Biochemist: Which surface does this nanobody cover on its target, a DUF493 domain-containing protein?

Target: METTPELQLDYPCHWEYKLVLSVEHNVTTLVQEILEERIHEVRKSQNSTKGNYASYTLRVLVHNADDRKMLFHLLKSHQHIKFVL

Starting nanobody: QVQLQESGGGLVQAGGSLRLSCAASGRTSSIVETGWYRQAPGKEREFVATISRGGSTLYADSVKGRFTISRDNAKNTVYLQMNSLKPEDTAVYYCAAFASERRRSGSSFRRYEAYWGQGTQVTVSS

Computed backbone of the complex, before any changes:
């Protein structure tokens, strides 16, 4: 059986990140600061709020693995994003 | 519909320069990103560079510092200036434009439509 650790054969593609942030922050504004005019959409997950935090799905057009990983780091390093999954 | 026409490819010696052009026609106002991919024989297509409507650029690590992507909105044309060319840059270069869909479903996610040119050959000899 052949093992393929990476299945990225068809870039560009949409990629989804799960973002967790405090309910006091506006996810749309925050994501716009990072992504500006890159193709993206964000929506709140169903039943996503837990205490002071909510989760969201961010969908971004990514061009290769390095782009996807760099964007992960930009999102993760943002002061108001608690977790990126 | 968007139509893309590449030009500017050719044969050049290592260390030389070329400028590729990608002229867009049709529903160009729907385009939110335009960029370049390339494919060498026997290899997978790889990302080179993209430029957003707002002017933000992204480059593959292999070309950063040597290639510059730019746009002339009046001509609906995106350029790839390629300097310090290496034999490894030899490939067919494809222009790609990504347009947002005009309508959203009730799910709020939006998809893109991808449009591709026919490609232009760049050959870098040592």
């Amino acid at each position: 059986m052949e093992t393929t650790p990476e299945l990225q054969l068809d870039y560009p593609c949409h990629w989804e990140y799960k973002l967790v942030l405090s309910v006091e922050h506006n996810v749309t504004t925050l994501v716009q600061e990072i992504l500006e005019e890159r193709i993206h959409e964000v929506r709140k997950s169903q039943n996503s709020t837990k205490g002071n935090y909510a989760s969201y799905t961010l969908r971004v057009l990514v061009h290769n693995a390095d782009d996807r990983k760099m964007l992960f780091h930009l999102l993760k390093s943002h002061q108001h994003i608690k977790f990126v999954l | 519909q968007v139509q893309l026409q590449e030009s500017g490819g050719g044969l050049v010696q290592a260390g030389g320069s070329l400028r590729l052009s990608c002229a867009a026609s049709g529903r160009t106002s729907s385009i939110v990103e335009t960029g370049w991919y390339r494919q060498a024989p026997g290899k997978e297509r790889e990302f080179v560079a993209t430029i957003s409507r707002g002017g933000s650029t992204l480059y593959a690590d292999s070309v950063k510092g040597r290639f510059t992507i730019s746009r002339d909105n009046a001509k609906n044309t995106v350029y790839l200036q390629m300097n310090s060319l290496k034999p490894e840059d030899t490939a067919v270069y494809y222009c790609a434009a990504f347009a947002s869909e005009r309508r959203r479903s009730g799910s709020s996610f939006r998809r893109y439509e991808a449009y591709w040119g026919q490609g232009t050959q760049v050959t870098v000899s040592s």

Structural biologist: It covers strands bearing the target's His14, Glu41, Arg43, Arg59 and Leu61, loops around Pro12, Ile39 and His63, and a helix at Asp66 and Asp67. Numbering is sequential along each chain, not by an antibody scheme. All structures and binding effects here are computed, not measured.

Biochemist: With the starting nanobody as the parent, what does Gly54Val + Leu58Phe do?

Structural biologist: Predicted binding is much weaker. In the parent's CDR2, Gly54's backbone hydrogen-bonds to target Glu37, and Leu58 rests against target Asp67. The mutant cannot be placed reliably, so its contacts are unknown.

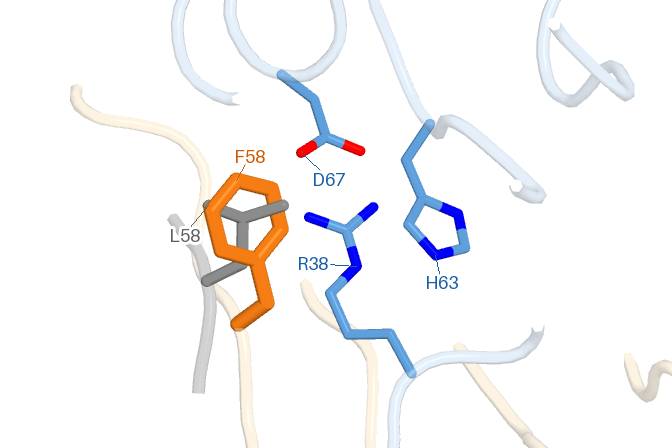
Leu58Phe, with the old side chain gray, the new one orange, and target Arg38, His63 and Asp67 blue. Throughout, dashed lines are the polar contacts of just the one model drawn; the discussion ignores those that don't recur across predictions.

Biochemist: And Phe109Thr + Tyr112Leu, in CDR3?

Structural biologist: That greatly weakens predicted binding. The parent's Phe109 lies across target Glu41, Arg43, Thr57 and Arg59, while its Tyr112 meets target His14 and Leu61. No dependable pose emerges, but smaller side chains plausibly cover these strands less well.

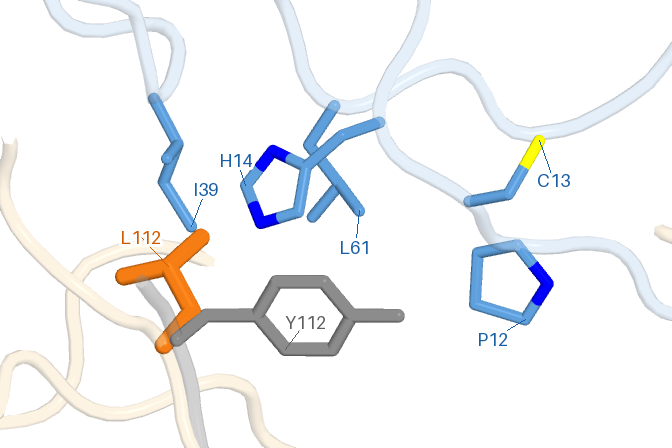
Tyr112Leu overlaid on the parent's pose, with target His14, Ile39 and Leu61.

Biochemist: What about Gly54Tyr + Leu58Phe?

Structural biologist: Again predicted binding is much weaker, and the pose is uncertain. The backbone bond to target Glu37 may need glycine's flexibility, but both Gly54 mutants also carry Leu58Phe, which could be responsible.

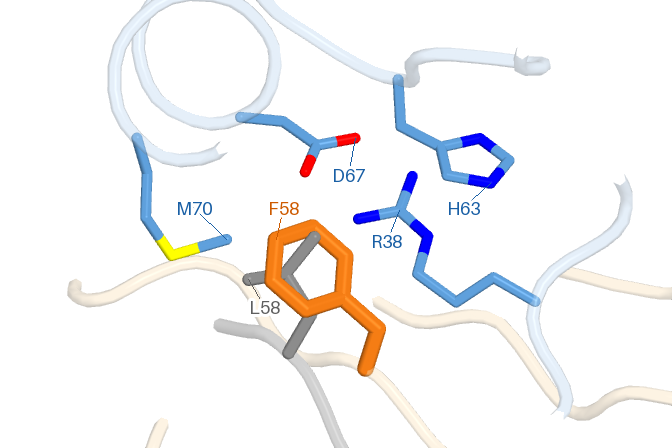
Leu58Phe with target Arg38, His63, Asp67 and Met70.

Biochemist: How does Leu58Asn + Phe109Trp fare?

Structural biologist: It is predicted to bind more weakly. Asparagine puts a polar group where leucine met target Asp67, and tryptophan may be too bulky for phenylalanine's site. Without a trustworthy pose, both explanations are guesses.

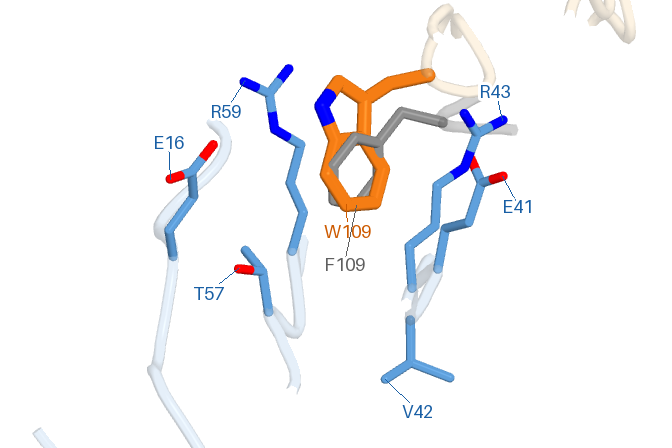
Phe109Trp with target Glu41, Arg43, Thr57 and Arg59.

Biochemist: Glu33Asp alone?

Structural biologist: Predicted binding weakens. Glu33, in CDR1, hydrogen-bonds to target His63. The mutant's contacts are unresolved, but aspartate keeps the charge and is one carbon shorter, suggesting that reach matters.

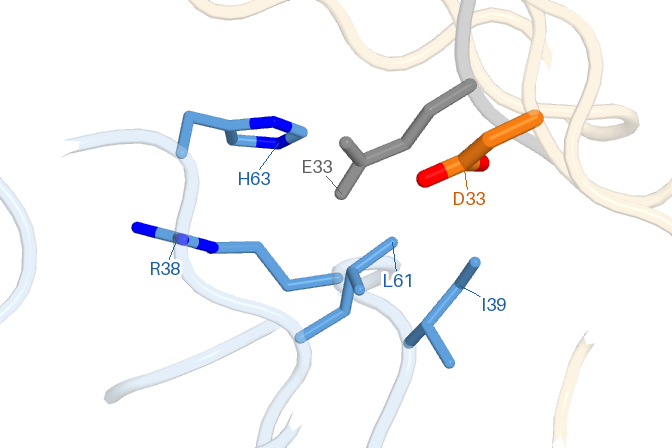
Glu33Asp with target Ile39, Leu61 and His63.

Biochemist: What happens with Arg104Gln + Tyr112Phe?

Structural biologist: Predicted binding is essentially unchanged, so the parent stays. Neither residue at binder position 104 holds a contact. Phenylalanine meets target His14 and Leu61 as tyrosine did, suggesting the hydroxyl is dispensable. Binder Glu33 and Ser52 also settle against target Ile39 and Glu37, respectively, without net benefit.

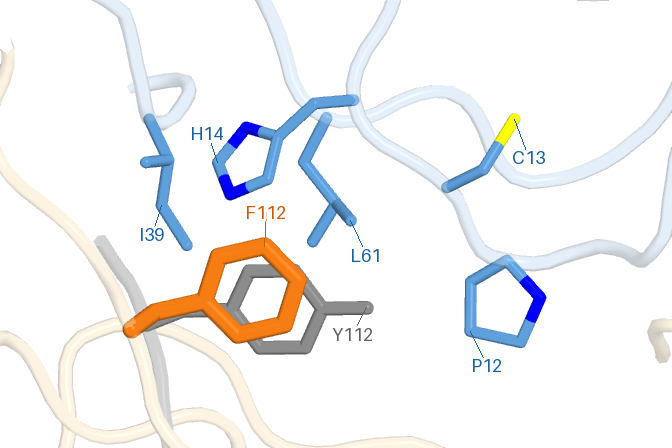
Tyr112Phe with target His14, Ile39 and Leu61.

Biochemist: And Glu33Leu + Phe109Tyr?

Structural biologist: This pair has far weaker predicted binding and no reliable placement. Leucine's side chain cannot hydrogen-bond to target His63, though the hydroxyl added at binder position 109 might also hurt.

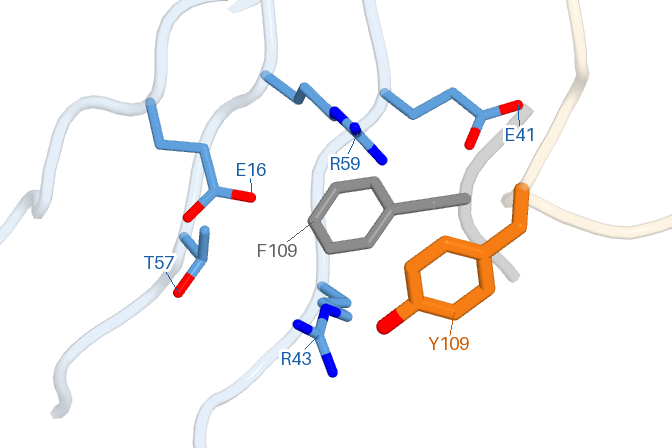
Phe109Tyr overlaid on the parent's pose, with target Glu41, Arg43 and Arg59.

Biochemist: What of Leu58Tyr + Phe109Tyr?

Structural biologist: Predicted binding is weaker. Both mutations add bulk and a hydroxyl where nonpolar side chains lay against the target's helix and strands. That may spoil the fit, although the new arrangement is unclear.

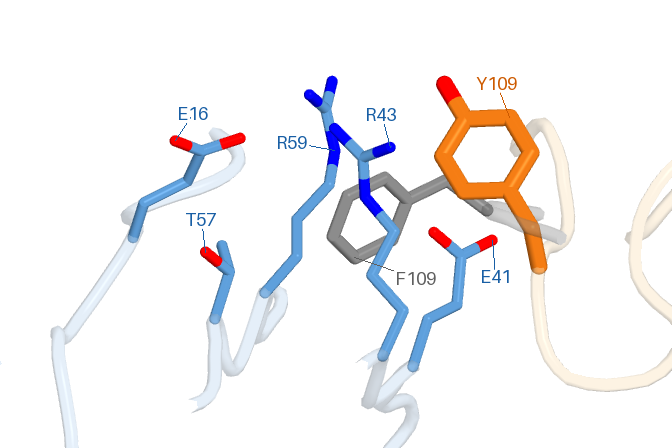
Phe109Tyr with target Glu16, Glu41, Arg43, Thr57 and Arg59.

Biochemist: Arg53Asn + Gly54Asn?

Structural biologist: Weaker binding is predicted, with no settled pose. The parent's Arg53 only grazes target Glu37, the partner of its Gly54 backbone. Losing either the nearby positive charge or glycine's flexibility could account for it.

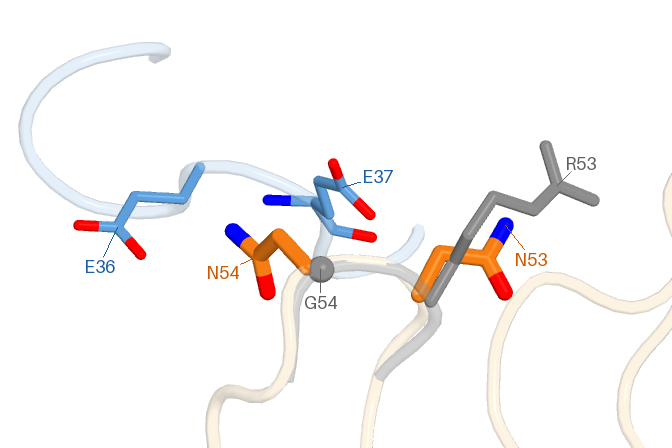
Arg53Asn + Gly54Asn overlaid on the parent's pose, with target Glu36 and Glu37.

Biochemist: How about Leu58His + Arg110His?

Structural biologist: Predicted binding falls. Binder Arg110 leans on target Glu41 and hydrogen-bonds to it through the backbone. Shorter, mostly neutral histidine may suit that acid less, but the pose is doubtful and binder Leu58 changes too.

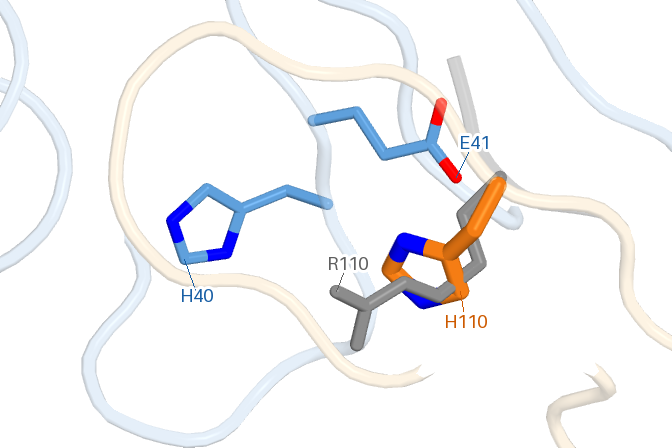
Arg110His with target His40 and Glu41.

Biochemist: And Glu33Ile + Arg111Thr?

Structural biologist: Predicted binding is much weaker. Binder Arg111 has no lasting contact, so suspicion falls on losing the hydrogen bond from binder Glu33 to target His63. The mutant's placement is too uncertain to confirm that.

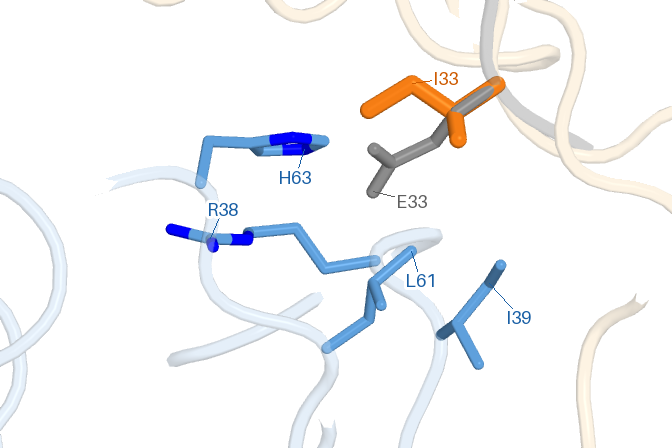
Glu33Ile overlaid on the parent's pose, with target Ile39 and His63.

Biochemist: What does Ser105Asp + Ser108Gly do?

Structural biologist: Predicted binding is stronger, and this mutant becomes the parent. Binder Ser105 had no stable partner, whereas aspartate forms a salt bridge with target Arg59. Gly108, like the serine it replaces, just brushes target Glu41 and Arg43. Binder Arg104 also gains a salt bridge to target Glu41, and binder Ser107 a hydrogen bond to target Arg59. Charge pairing probably helps, and glycine may let the loop adjust, but neither mutation is isolated.

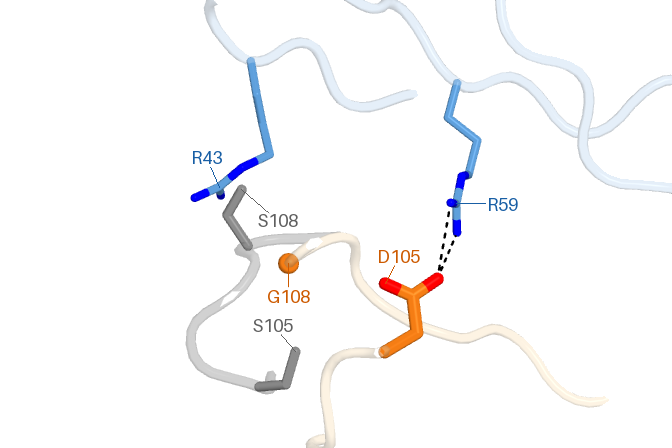
Ser105Asp + Ser108Gly, with the old binder overlaid on the new pose beside target Arg43 and Arg59.

Biochemist: Phe109Met on that parent?

Structural biologist: It weakens predicted binding. The binder's ring spans target Glu41, Val42, Arg43, Thr57 and Arg59. Methionine gives no dependable pose; since it is also hydrophobic, the ring's flat shape seems to matter.

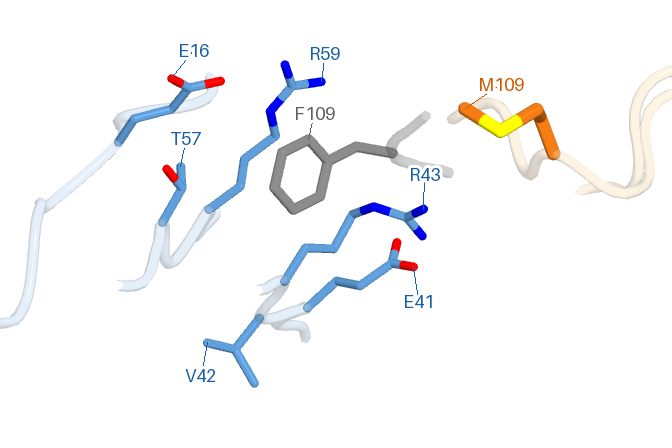
Phe109Met overlaid on the parent's pose, with target Glu41, Val42, Arg43, Thr57 and Arg59.

Biochemist: What about Ser56Lys + Leu58Lys?

Structural biologist: Predicted binding drops sharply. In this parent, Ser56 sits against target Glu37, and Leu58 only skims target Arg38, His63 and Asp67. Lysines might seem suited to the nearby acids, but the mutant has no clear pose, and the contacts don't explain so large a loss.

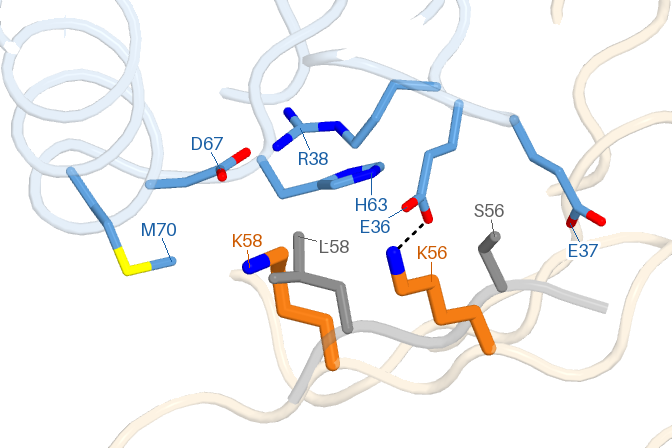
Ser56Lys + Leu58Lys with target Glu36, Glu37, Arg38 and Asp67.

Biochemist: And Leu58Asn + Asp105Arg?

Structural biologist: Much weaker binding is predicted. Reversing the binder's charge removes the acid that paired with target Arg59 and could introduce repulsion. The new contacts are unknown, however, and Leu58Asn may contribute.

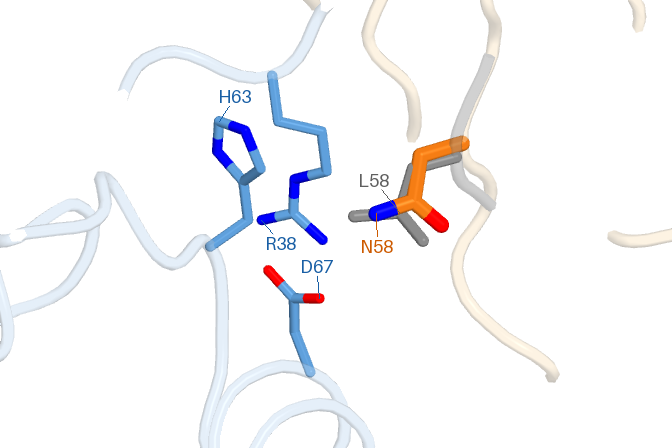
Leu58Asn with target Arg38, His63 and Asp67.

Biochemist: How does Val32Gln + Arg103Tyr fare?

Structural biologist: It strengthens predicted binding, so both mutations join the parent. Glutamine lies against target Ile39 as valine did, and binder position 103 has no persistent contact before or after. Binder Glu33 gains a hydrogen bond to target Ile39's backbone, so the benefit may be indirect, from either mutation.

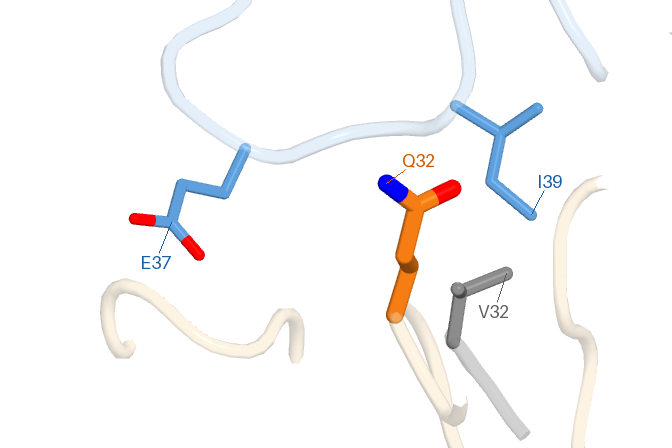
Val32Gln with target Glu37 and Ile39.

Biochemist: Ser100Arg?

Structural biologist: Predicted binding is stronger, making this the new parent. The serine lightly touched target Ile39, and arginine finds no steady partner, so the contacts leave the gain unexplained.

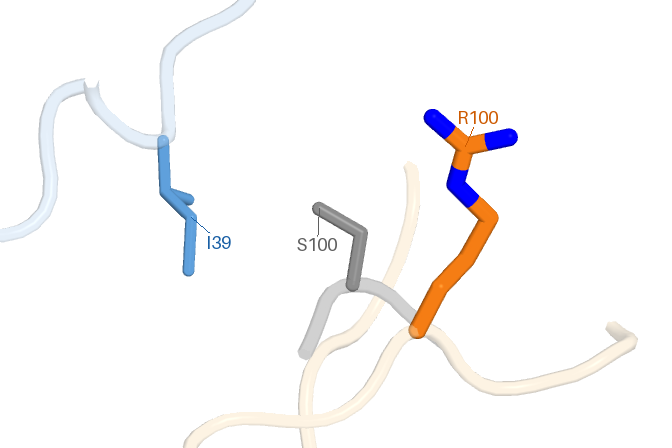
Ser100Arg with target Ile39.

Biochemist: What happens with Phe98Asp + Tyr112Arg?

Structural biologist: Predicted binding is far weaker. Binder Phe98 nestled against target Pro12, Leu61 and His63; aspartate keeps Leu61 and hydrogen-bonds to target His14. Binder Tyr112 lay against target His14 and Ile39; arginine keeps His14, hydrogen-bonds to it and forms a salt bridge with target Glu41. Meanwhile, binder Gln32's packing and Glu33's hydrogen bond at target Ile39 disappear, as does binder Tyr37's bond to target His63. The new polar contacts apparently cannot repay these losses.

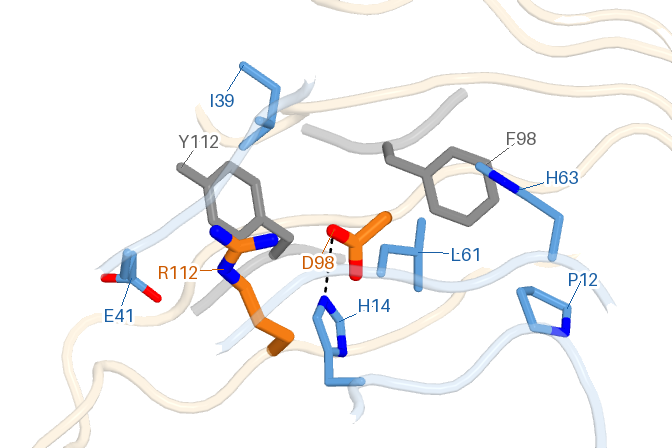
Phe98Asp + Tyr112Arg with target Pro12, His14, Ile39, Glu41, Leu61 and His63.

Biochemist: Which design comes out best overall?

Structural biologist: The one carrying Val32Gln + Ser100Arg + Arg103Tyr + Ser105Asp + Ser108Gly. Its predicted binding is much stronger than the starting nanobody's, and its interface is modelled with confidence.

Final nanobody: QVQLQESGGGLVQAGGSLRLSCAASGRTSSIQETGWYRQAPGKEREFVATISRGGSTLYADSVKGRFTISRDNAKNTVYLQMNSLKPEDTAVYYCAAFARERYRDGSGFRRYEAYWGQGTQVTVSS

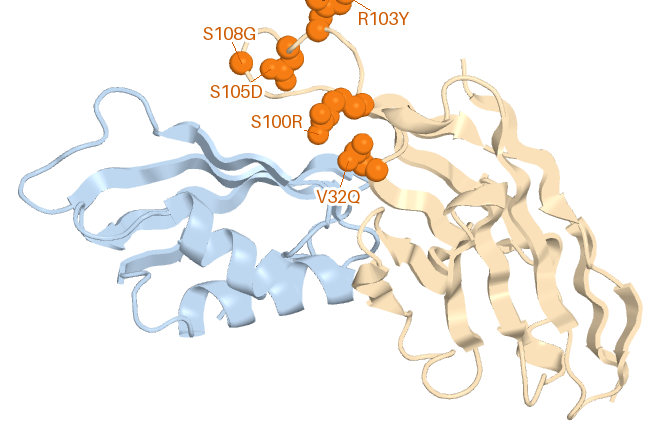
The final complex, with the target pale blue, the binder pale orange and side chains that differ from the start as orange spheres.

Biochemist: So what does this target want from a binder?

Structural biologist: The predictions favor aromatic packing surrounded by matched polar groups. In CDR3, that means Phe109 across target Glu41, Arg43, Thr57 and Arg59, Phe98 against target Pro12, Leu61 and His63, and a ring at binder position 112 beside target His14. Binder Asp105 and Arg104 pair with target Arg59 and Glu41, while the backbones of binder Gly108 and Arg110 bond to target Arg43 and Glu41, respectively.

They also favor glutamate at binder position 33, long enough to reach target His63 and Ile39's backbone. The binder's framework adds Tyr37, Arg45 and Phe47 around the target's Pro12 and His63 loops, though no mutant probes them.

The predictions argue against shortening binder Glu33 or making it hydrophobic, replacing Phe109, reversing Asp105's charge, or exchanging the rings at 98 and 112 for charges. Keeping binder Gly54 and Leu58 also looks prudent. Of these warnings, only Glu33Asp and Phe109Met rest on single mutations; the rest are inferred from pairs.